Substitutions in a nanobody against a glutaredoxin domain-containing protein

Target, a glutaredoxin domain-containing protein from the PVC group (possibly one domain of it): MAAKYQIKVFGKQGCDKCHTLNQRLDKLLAKDEYADFDKIYCDVETIDGLVAFSEAECINPSRIPAMIVGEWSEDKGEYTLVDTKQPGAKDAICKKAKLYQYIGLQTDYSDVGKGVISPKMIQSVLAEASA

Starting nanobody, numbered sequentially along the chain, as is the target: EVQLVESGGGQVETGGSLRLSCQASGSPISDYNVAWFRQRPGKEREFVATISGGGDYTTYGSSVKGRFTISRDNAKSTVYLQMNSLKPEDTAVYYCYAINKGDNSWGQGTQVTVSS

In silico complex, binder last:
């Protein structure tokens, strides 16, 4: 049984910030308004997790934890990445063709982002995916 | 469809160095993210390192960070793993793995043996 949307969380073992992101998502996805969303964890140090991570194209390995949203495609029998109308984080890679084309979040470890993905940031991304 | 051939494995003493090569044919290697995995005796395959198609990103497993360096030369269709300060626990078959949206491929592996 496939949810309409799937959130892929990219992280690894021993990652406290990955735990925090998972907890925030668990709390949000328990609400009825997010019933169409499911979540899976992709450990980037496993074969399957690395494949999922590599196929995201928009995720910088230095910015884990990260999340990306897919939509179920009946034609393909798989989740496909959802194009964003508002490109993601602005960095040198995002200004080039194929990165940051898809709805998601990456951790910003600079003094601006301070390594935080907040519930408000998550809610904004999920609202964009379901709009 | 990409085909991968690893080379550069062999026997080396503790503290030594080896450079593994993963040469691609059939498709431009620049289209692929490439990773090295290894399988130690009696263990499952474990992540070693990955490099993005453009070379802008690299990531290393905790047991090899600081000692191993992944790099690529797209003009030669080759990805390298430079292994320094080798330890007996680095003894394994090393596999390269190329990934591009359903066109994913493993090499056959190359044996690295680090003796005391």

All structures and binding changes here are computed predictions, not measurements.

1. Q: Does Y57→V, in the binder's CDR2, leave the predicted affinity intact?

A: No, predicted affinity drops. Y57 packs against the target's N60, P61 and I93, whereas with valine the model cannot place the binder confidently. Valine is hydrophobic but short, so it probably cannot cover the surface that the aromatic ring reaches. The starting design remains the current lead.

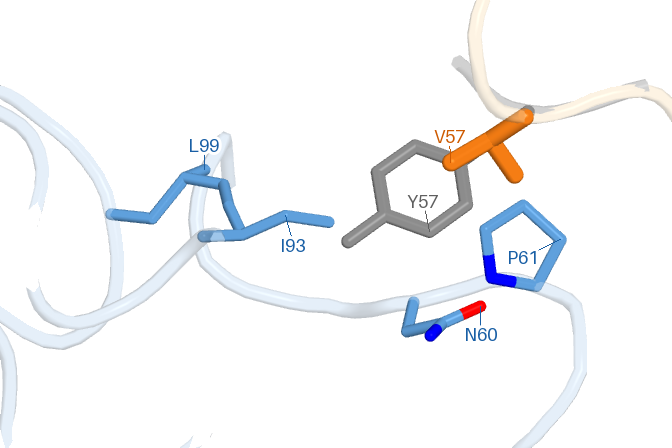
Y57→V laid onto the earlier pose near target N60, P61 and I93, with the old side chain gray, the new one orange and target residues blue. The close-ups each come from a single predicted structure, whose polar contacts are dashed; the discussion ignores those that don't recur across predictions.

2. Q: Is Y57→W expected to be affinity-enhancing or affinity-reducing?

A: It is expected to be strongly enhancing. Tryptophan keeps the packing on target P61 and I93 and trades N60 for F53. Its broad double ring suits proline and phenylalanine, which both offer nonpolar faces to lie against. Together with the valine result, this suggests that the position rewards a large, flat side chain. The W57 variant becomes the current lead.

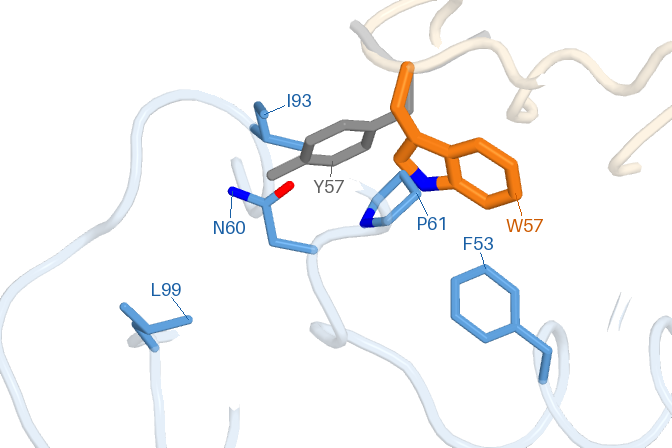
Y57→W beside target F53, N60, P61 and I93.

3. Q: As we decide which designs to keep, should the I99→N variant, changed in CDR3, bind the target worse than the current lead?

A: Yes, it is predicted to bind far worse. In the lead, the binder's I99 rests on L50 of a target helix, and with asparagine no reliable pose emerges. The two side chains are similar in size, but an amide pressed against leucine would give up hydrogen bonds to water without replacing them. That is a plausible cost here, and I99 stays.

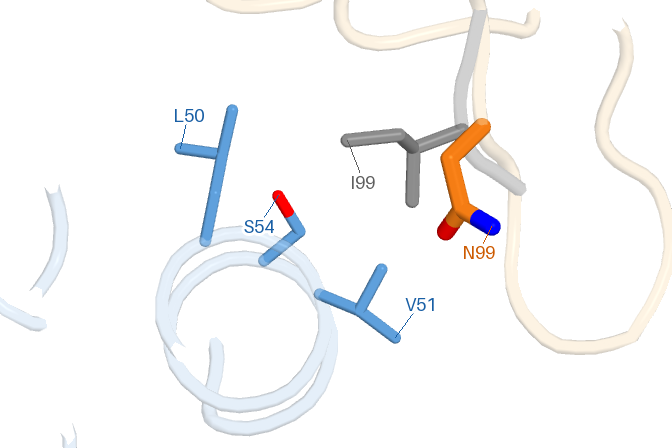
I99→N laid onto the earlier pose near target L50, V51 and S54.

4. Q: Hypothetically, would I99→S make this binder worse at binding the target or better?

A: Much worse, according to the prediction. Again the isoleucine that packs on target L50 is gone, and again the binder's placement is uncertain. Serine is both smaller and more polar, so it offers little surface for a leucine to meet. The two replacements together suggest that binder position 99 needs a hydrophobic side chain, and the lead keeps its isoleucine.

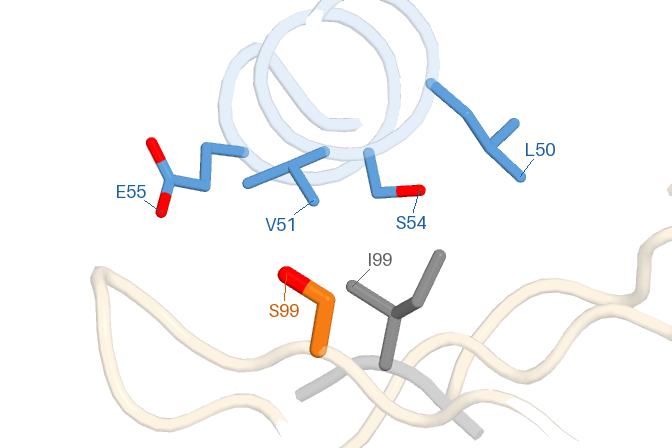
I99→S with target L50, V51, S54 and E55.

5. Q: Is the N104→H variant, also changed in CDR3, a predicted improvement over the current lead?

A: No, it is a large step backward in predicted binding. The binder's N104 only grazes target V51, and histidine makes no consistent contact with the target. Elsewhere, the binder's T59 loses its packing on target P61. These small changes do not explain so large a drop, though the bulkier ring might disturb the shape of the loop. N104 is retained.

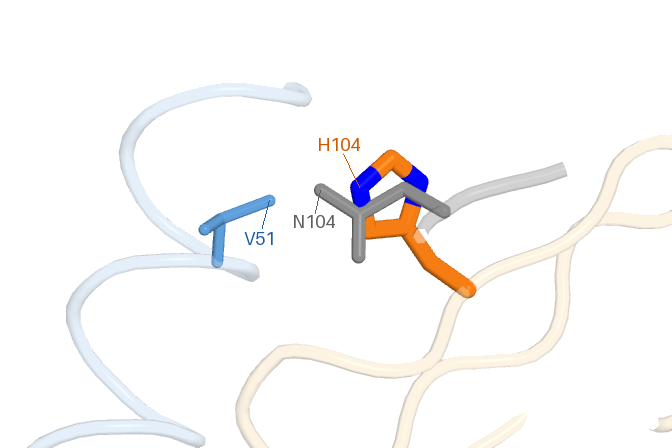
N104→H near target V51.

6. Q: Do W57→K in CDR2 and Y97→F in CDR3, made together, leave the modelled affinity intact?

A: No, modelled affinity falls sharply. In the lead, W57 lies against target F53, P61 and I93, and Y97 against target I47 and V51. The variant has no dependable pose. Lysine puts a flexible, charged chain where a broad ring met nonpolar surface, while phenylalanine removes only a hydroxyl. The lysine is the likelier cause, but this pair cannot separate the two, and neither is kept.

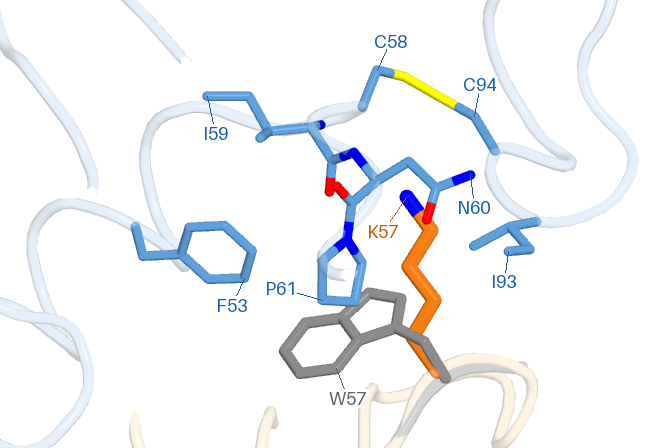
W57→K laid onto the earlier pose near target F53, N60, P61 and I93.

7. Q: Is the combination of D56→V in CDR2 and K101→P in CDR3 expected to enhance affinity or reduce it?

A: It is expected to reduce it greatly. The binder's D56 only brushes target I93 and K95, and valine now packs on I93. Meanwhile, K101 had formed a salt bridge with target E57, and proline packs on target E55 instead. Proline carries no charge and restricts the backbone, so the lost bridge or an altered loop may outweigh the new packing. The blame cannot be assigned to either substitution alone, and the lead is unchanged.

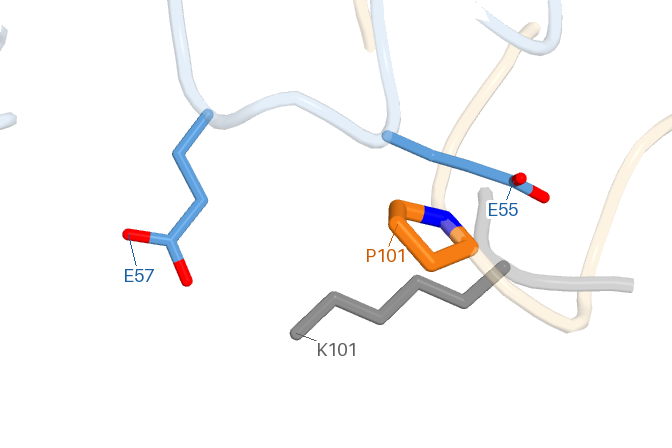
K101→P beside target E55 and E57.

8. Q: Should the variant with N33→S in CDR1 and S52→F in CDR2 bind the target worse than the current lead?

A: No, it is predicted to bind better. The binder's N33 had a hydrogen bond to target S54, which S33 does not replace. At binder position 52, serine had no lasting contact, while phenylalanine packs on target V44, F53 and P61, a nonpolar cluster well suited to its ring.

The pose also shifts. The binder's W57 leaves target F53 and picks up S62. Its T59 gives up packing on target P61 and gains a hydrogen bond to target E45. Its K101 gains a backbone hydrogen bond to target S54, and its Y97 no longer packs on target I47. The new ring is an attractive explanation for the gain, but the substitutions arrive together, and both go into the current lead.

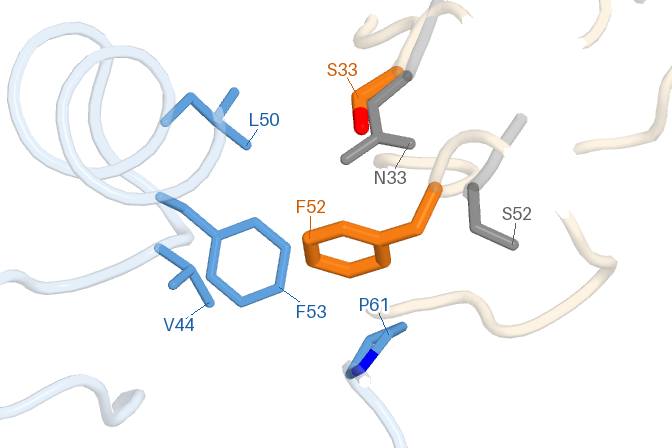
S52→F and N33→S, with the old binder laid onto the new pose, near target V44, L50, F53 and P61.

9. Q: Would A35→L in CDR1, together with G54→A in CDR2, make predicted binding worse or better?

A: Far worse. In the lead, the binder's A35 lightly touches target L50 and its G54 lightly touches target I93. With both enlarged, the model finds no convincing arrangement of the complex. Leucine may be too big for the space, or the CDR2 loop may need a backbone shape that glycine adopts most easily. Either could account for the result, and both substitutions are dropped.

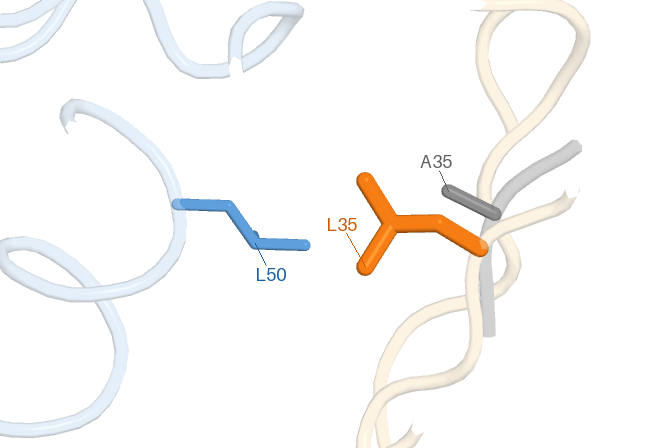
A35→L near target L50.

10. Q: Is the variant with Y97→S and K101→V, both in CDR3, an improvement on the current lead?

A: No, it is predicted to be a long step backward. The binder's Y97 now makes only glancing contact with target I47 and V51. Its K101 has the backbone hydrogen bond to target S54 and packs on target E57, although it also lies near the like-charged target K96. Valine would remove that possible repulsion, yet the variant yields no trustworthy pose. The loss of the tyrosine ring, the long lysine or both may be responsible, and the lead keeps both.

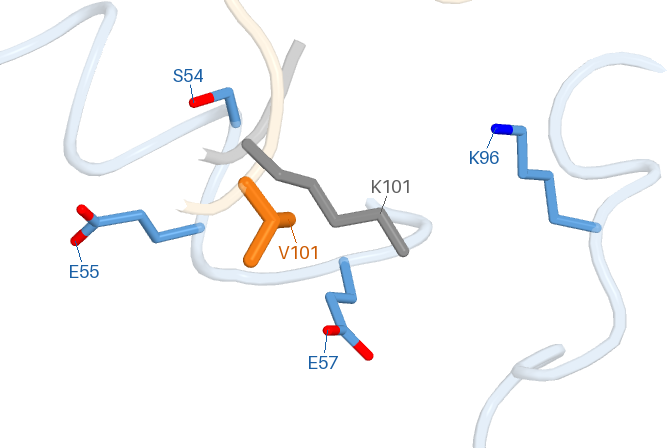
K101→V with target S54, E55, E57 and K96.

11. Q: Does T50→I, in the binder's CDR2, preserve the predicted affinity?

A: No, predicted affinity drops steeply. Threonine is only in slight contact with target L50, and isoleucine packs against it, which looks like a good chemical match. However, the pose shifts and the binder's K101 loses its backbone hydrogen bond to target S54. The extra bulk may push the binder out of a better overall fit, so a new hydrophobic contact is not necessarily a gain. T50 stays.

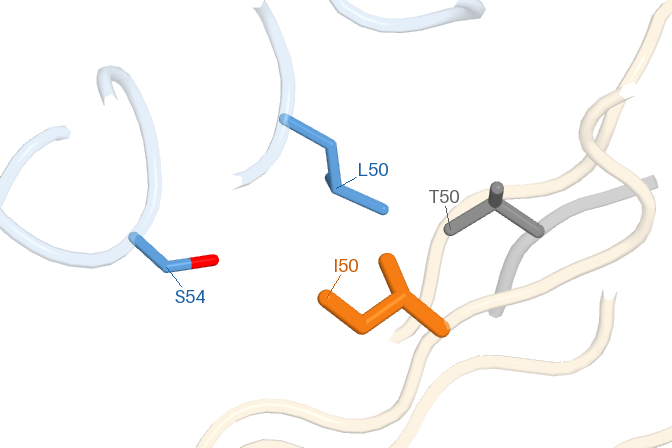
T50→I beside target L50 and S54.

12. Q: Is Y97→R expected to raise affinity or lower it?

A: It is expected to lower it substantially. The binder's Y97 just skims target I47 and V51, but with arginine the binder has no well-defined placement. A charged group is a poor neighbor for these nonpolar helix residues, and the tyrosine may also help support CDR3. This single substitution shows that a position with little direct contact can still matter to the prediction. Y97 is retained.

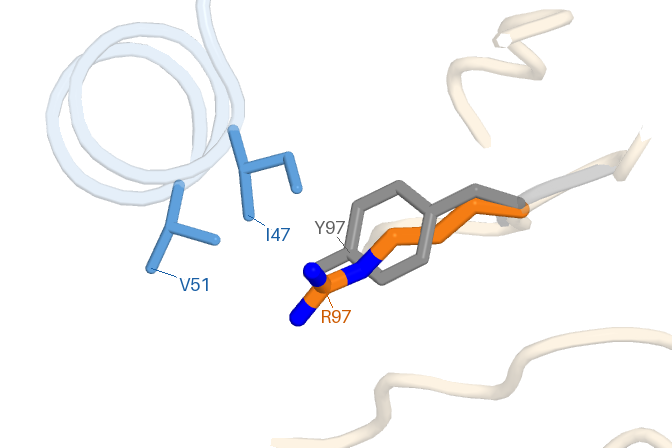
Y97→R near target I47 and V51.

13. Q: Should a variant with G54→S in CDR2 and Y97→L in CDR3 bind worse than the current lead?

A: Yes, it is predicted to bind worse. Serine at binder position 54 grazes target C94 as well as I93, while L97 keeps a faint contact with target I47 and loses V51. The binder gains packing from T50 on target L50 and from W57 on target N60 and I93. It loses the hydrogen bonds from its T59 to target E45 and from its K101 to target S54. Those bonds may be worth more than the added packing, though we cannot tell which substitution costs them. Neither is carried forward.

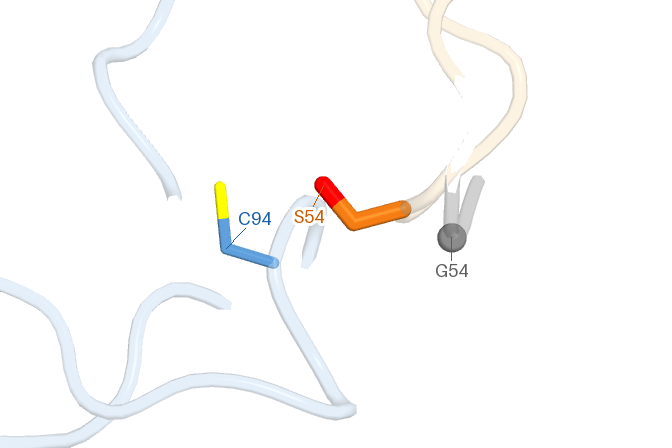
G54→S near target C94, with the old binder laid onto the new pose.

14. Q: Hypothetically, would F52→L make the binder worse or better?

A: Neither, as predicted binding is about the same. Leucine packs on the same target residues as phenylalanine: V44, F53 and P61. In addition, the binder's T59 now packs on target K12 and its Y97 on target L50. The cluster appears to need a sizeable hydrophobic side chain, which need not be aromatic. With no clear gain, the lead keeps F52.

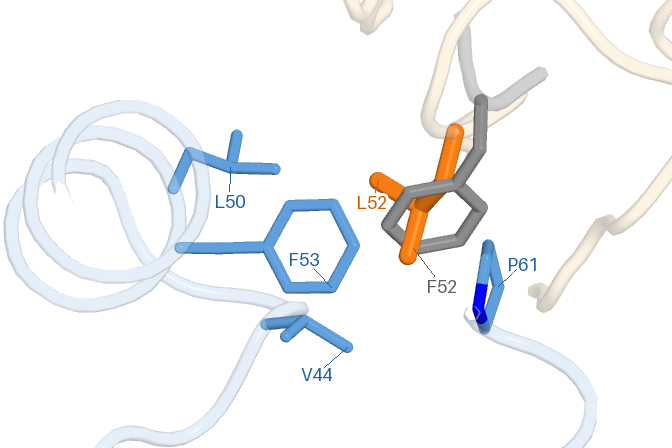
F52→L among target V44, L50, F53 and P61.

15. Q: Is the variant with G54→D in CDR2 and D103→Y in CDR3 an improvement over the current lead?

A: No, the model rates it a step backward. Aspartate at binder position 54 keeps the marginal contact with target I93 and adds one with target K95, but forms no salt bridge despite the opposite charges. Binder position 103 has no persistent target contact as either aspartate or tyrosine. The contacts do not explain the decline. Each replacement of the binder's G54 has accompanied a loss, but always with a second substitution, so a need for glycine is unproven. The lead stands.

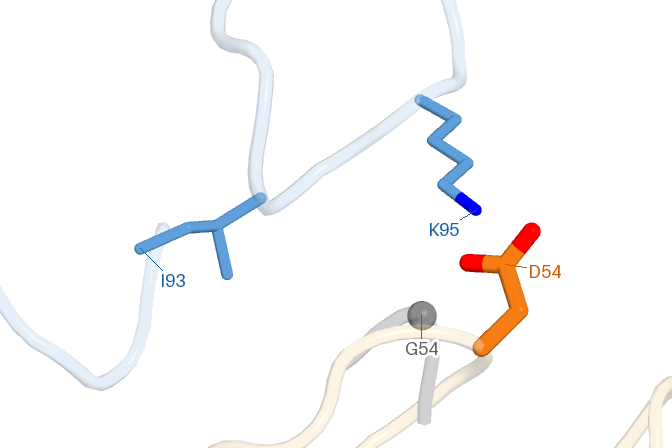
G54→D beside target I93 and K95.

16. Q: Do F52→S in CDR2 and N100→L in CDR3 leave the computed affinity intact?

A: No, computed affinity falls a long way. Serine gives up the packing on target V44, F53 and P61, and L100 loses the slight contact that N100 had with target S54. The pose shifts, with the binder's W57 now packing on target I93 and its Y97 on target V51. The hydrogen bonds from binder T59 to target E45 and from binder K101 to target S54 disappear. The result fits a need for hydrophobic bulk at binder position 52, although N100→L may contribute. Neither substitution is kept.

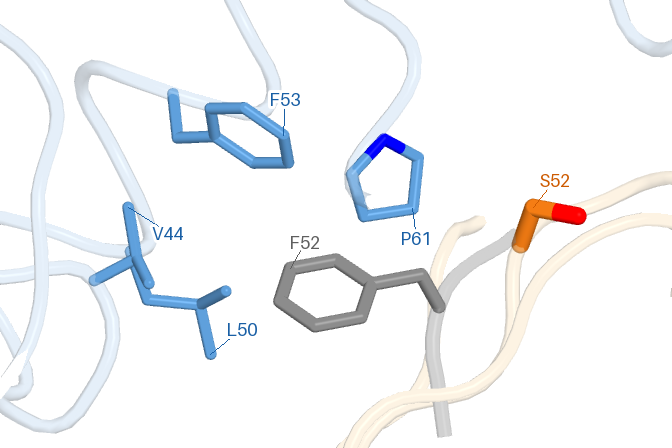
F52→S with target V44, L50, F53 and P61.

The best design overall is variant 8, which carries N33→S, S52→F and Y57→W. It is predicted to bind far better than the starting nanobody, with moderate confidence in the modelled interface.

Final sequence: EVQLVESGGGQVETGGSLRLSCQASGSPISDYSVAWFRQRPGKEREFVATIFGGGDWTTYGSSVKGRFTISRDNAKSTVYLQMNSLKPEDTAVYYCYAINKGDNSWGQGTQVTVSS

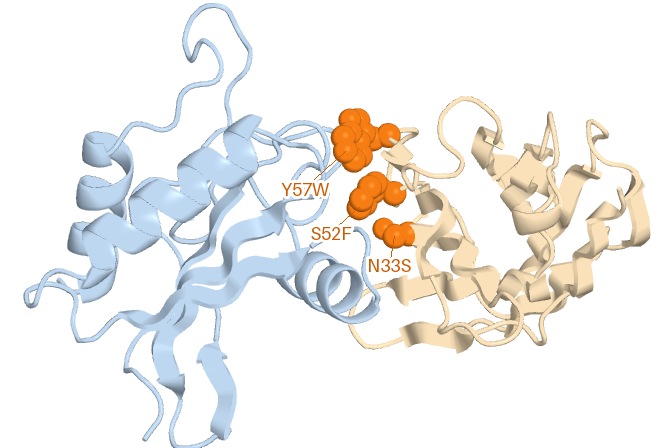
The whole final complex, with the target pale blue, the binder pale orange and the side chains that differ from the start as orange spheres.

What does this target want from a binder? The predictions favor covering its nonpolar surface around P61 from CDR2. That means tryptophan at binder position 57, against target K12, P61 and S62, and phenylalanine or leucine at position 52, against target V44, F53 and P61. They also favor a hydrophobic residue at binder position 99, where isoleucine finally packs on target V51 and S54. In the binder's framework, F37 meets target I47 and L50, W106 meets target I47, and F47 meets target E45, though these positions are never varied.

The favored pose also has hydrogen bonds from binder T59 to target E45 and from binder K101, through a backbone interaction, to target S54, with the lysine lying against target E57. Variants that lose these bonds fare worse even when they add packing. The predictions argue against valine at binder position 57, polar residues at 99, arginine at 97, isoleucine at 50 and histidine at 104. More tentatively, since the evidence comes from paired substitutions, they favor keeping the binder's A35, G54 and K101 and avoiding lysine at 57 and serine at 52.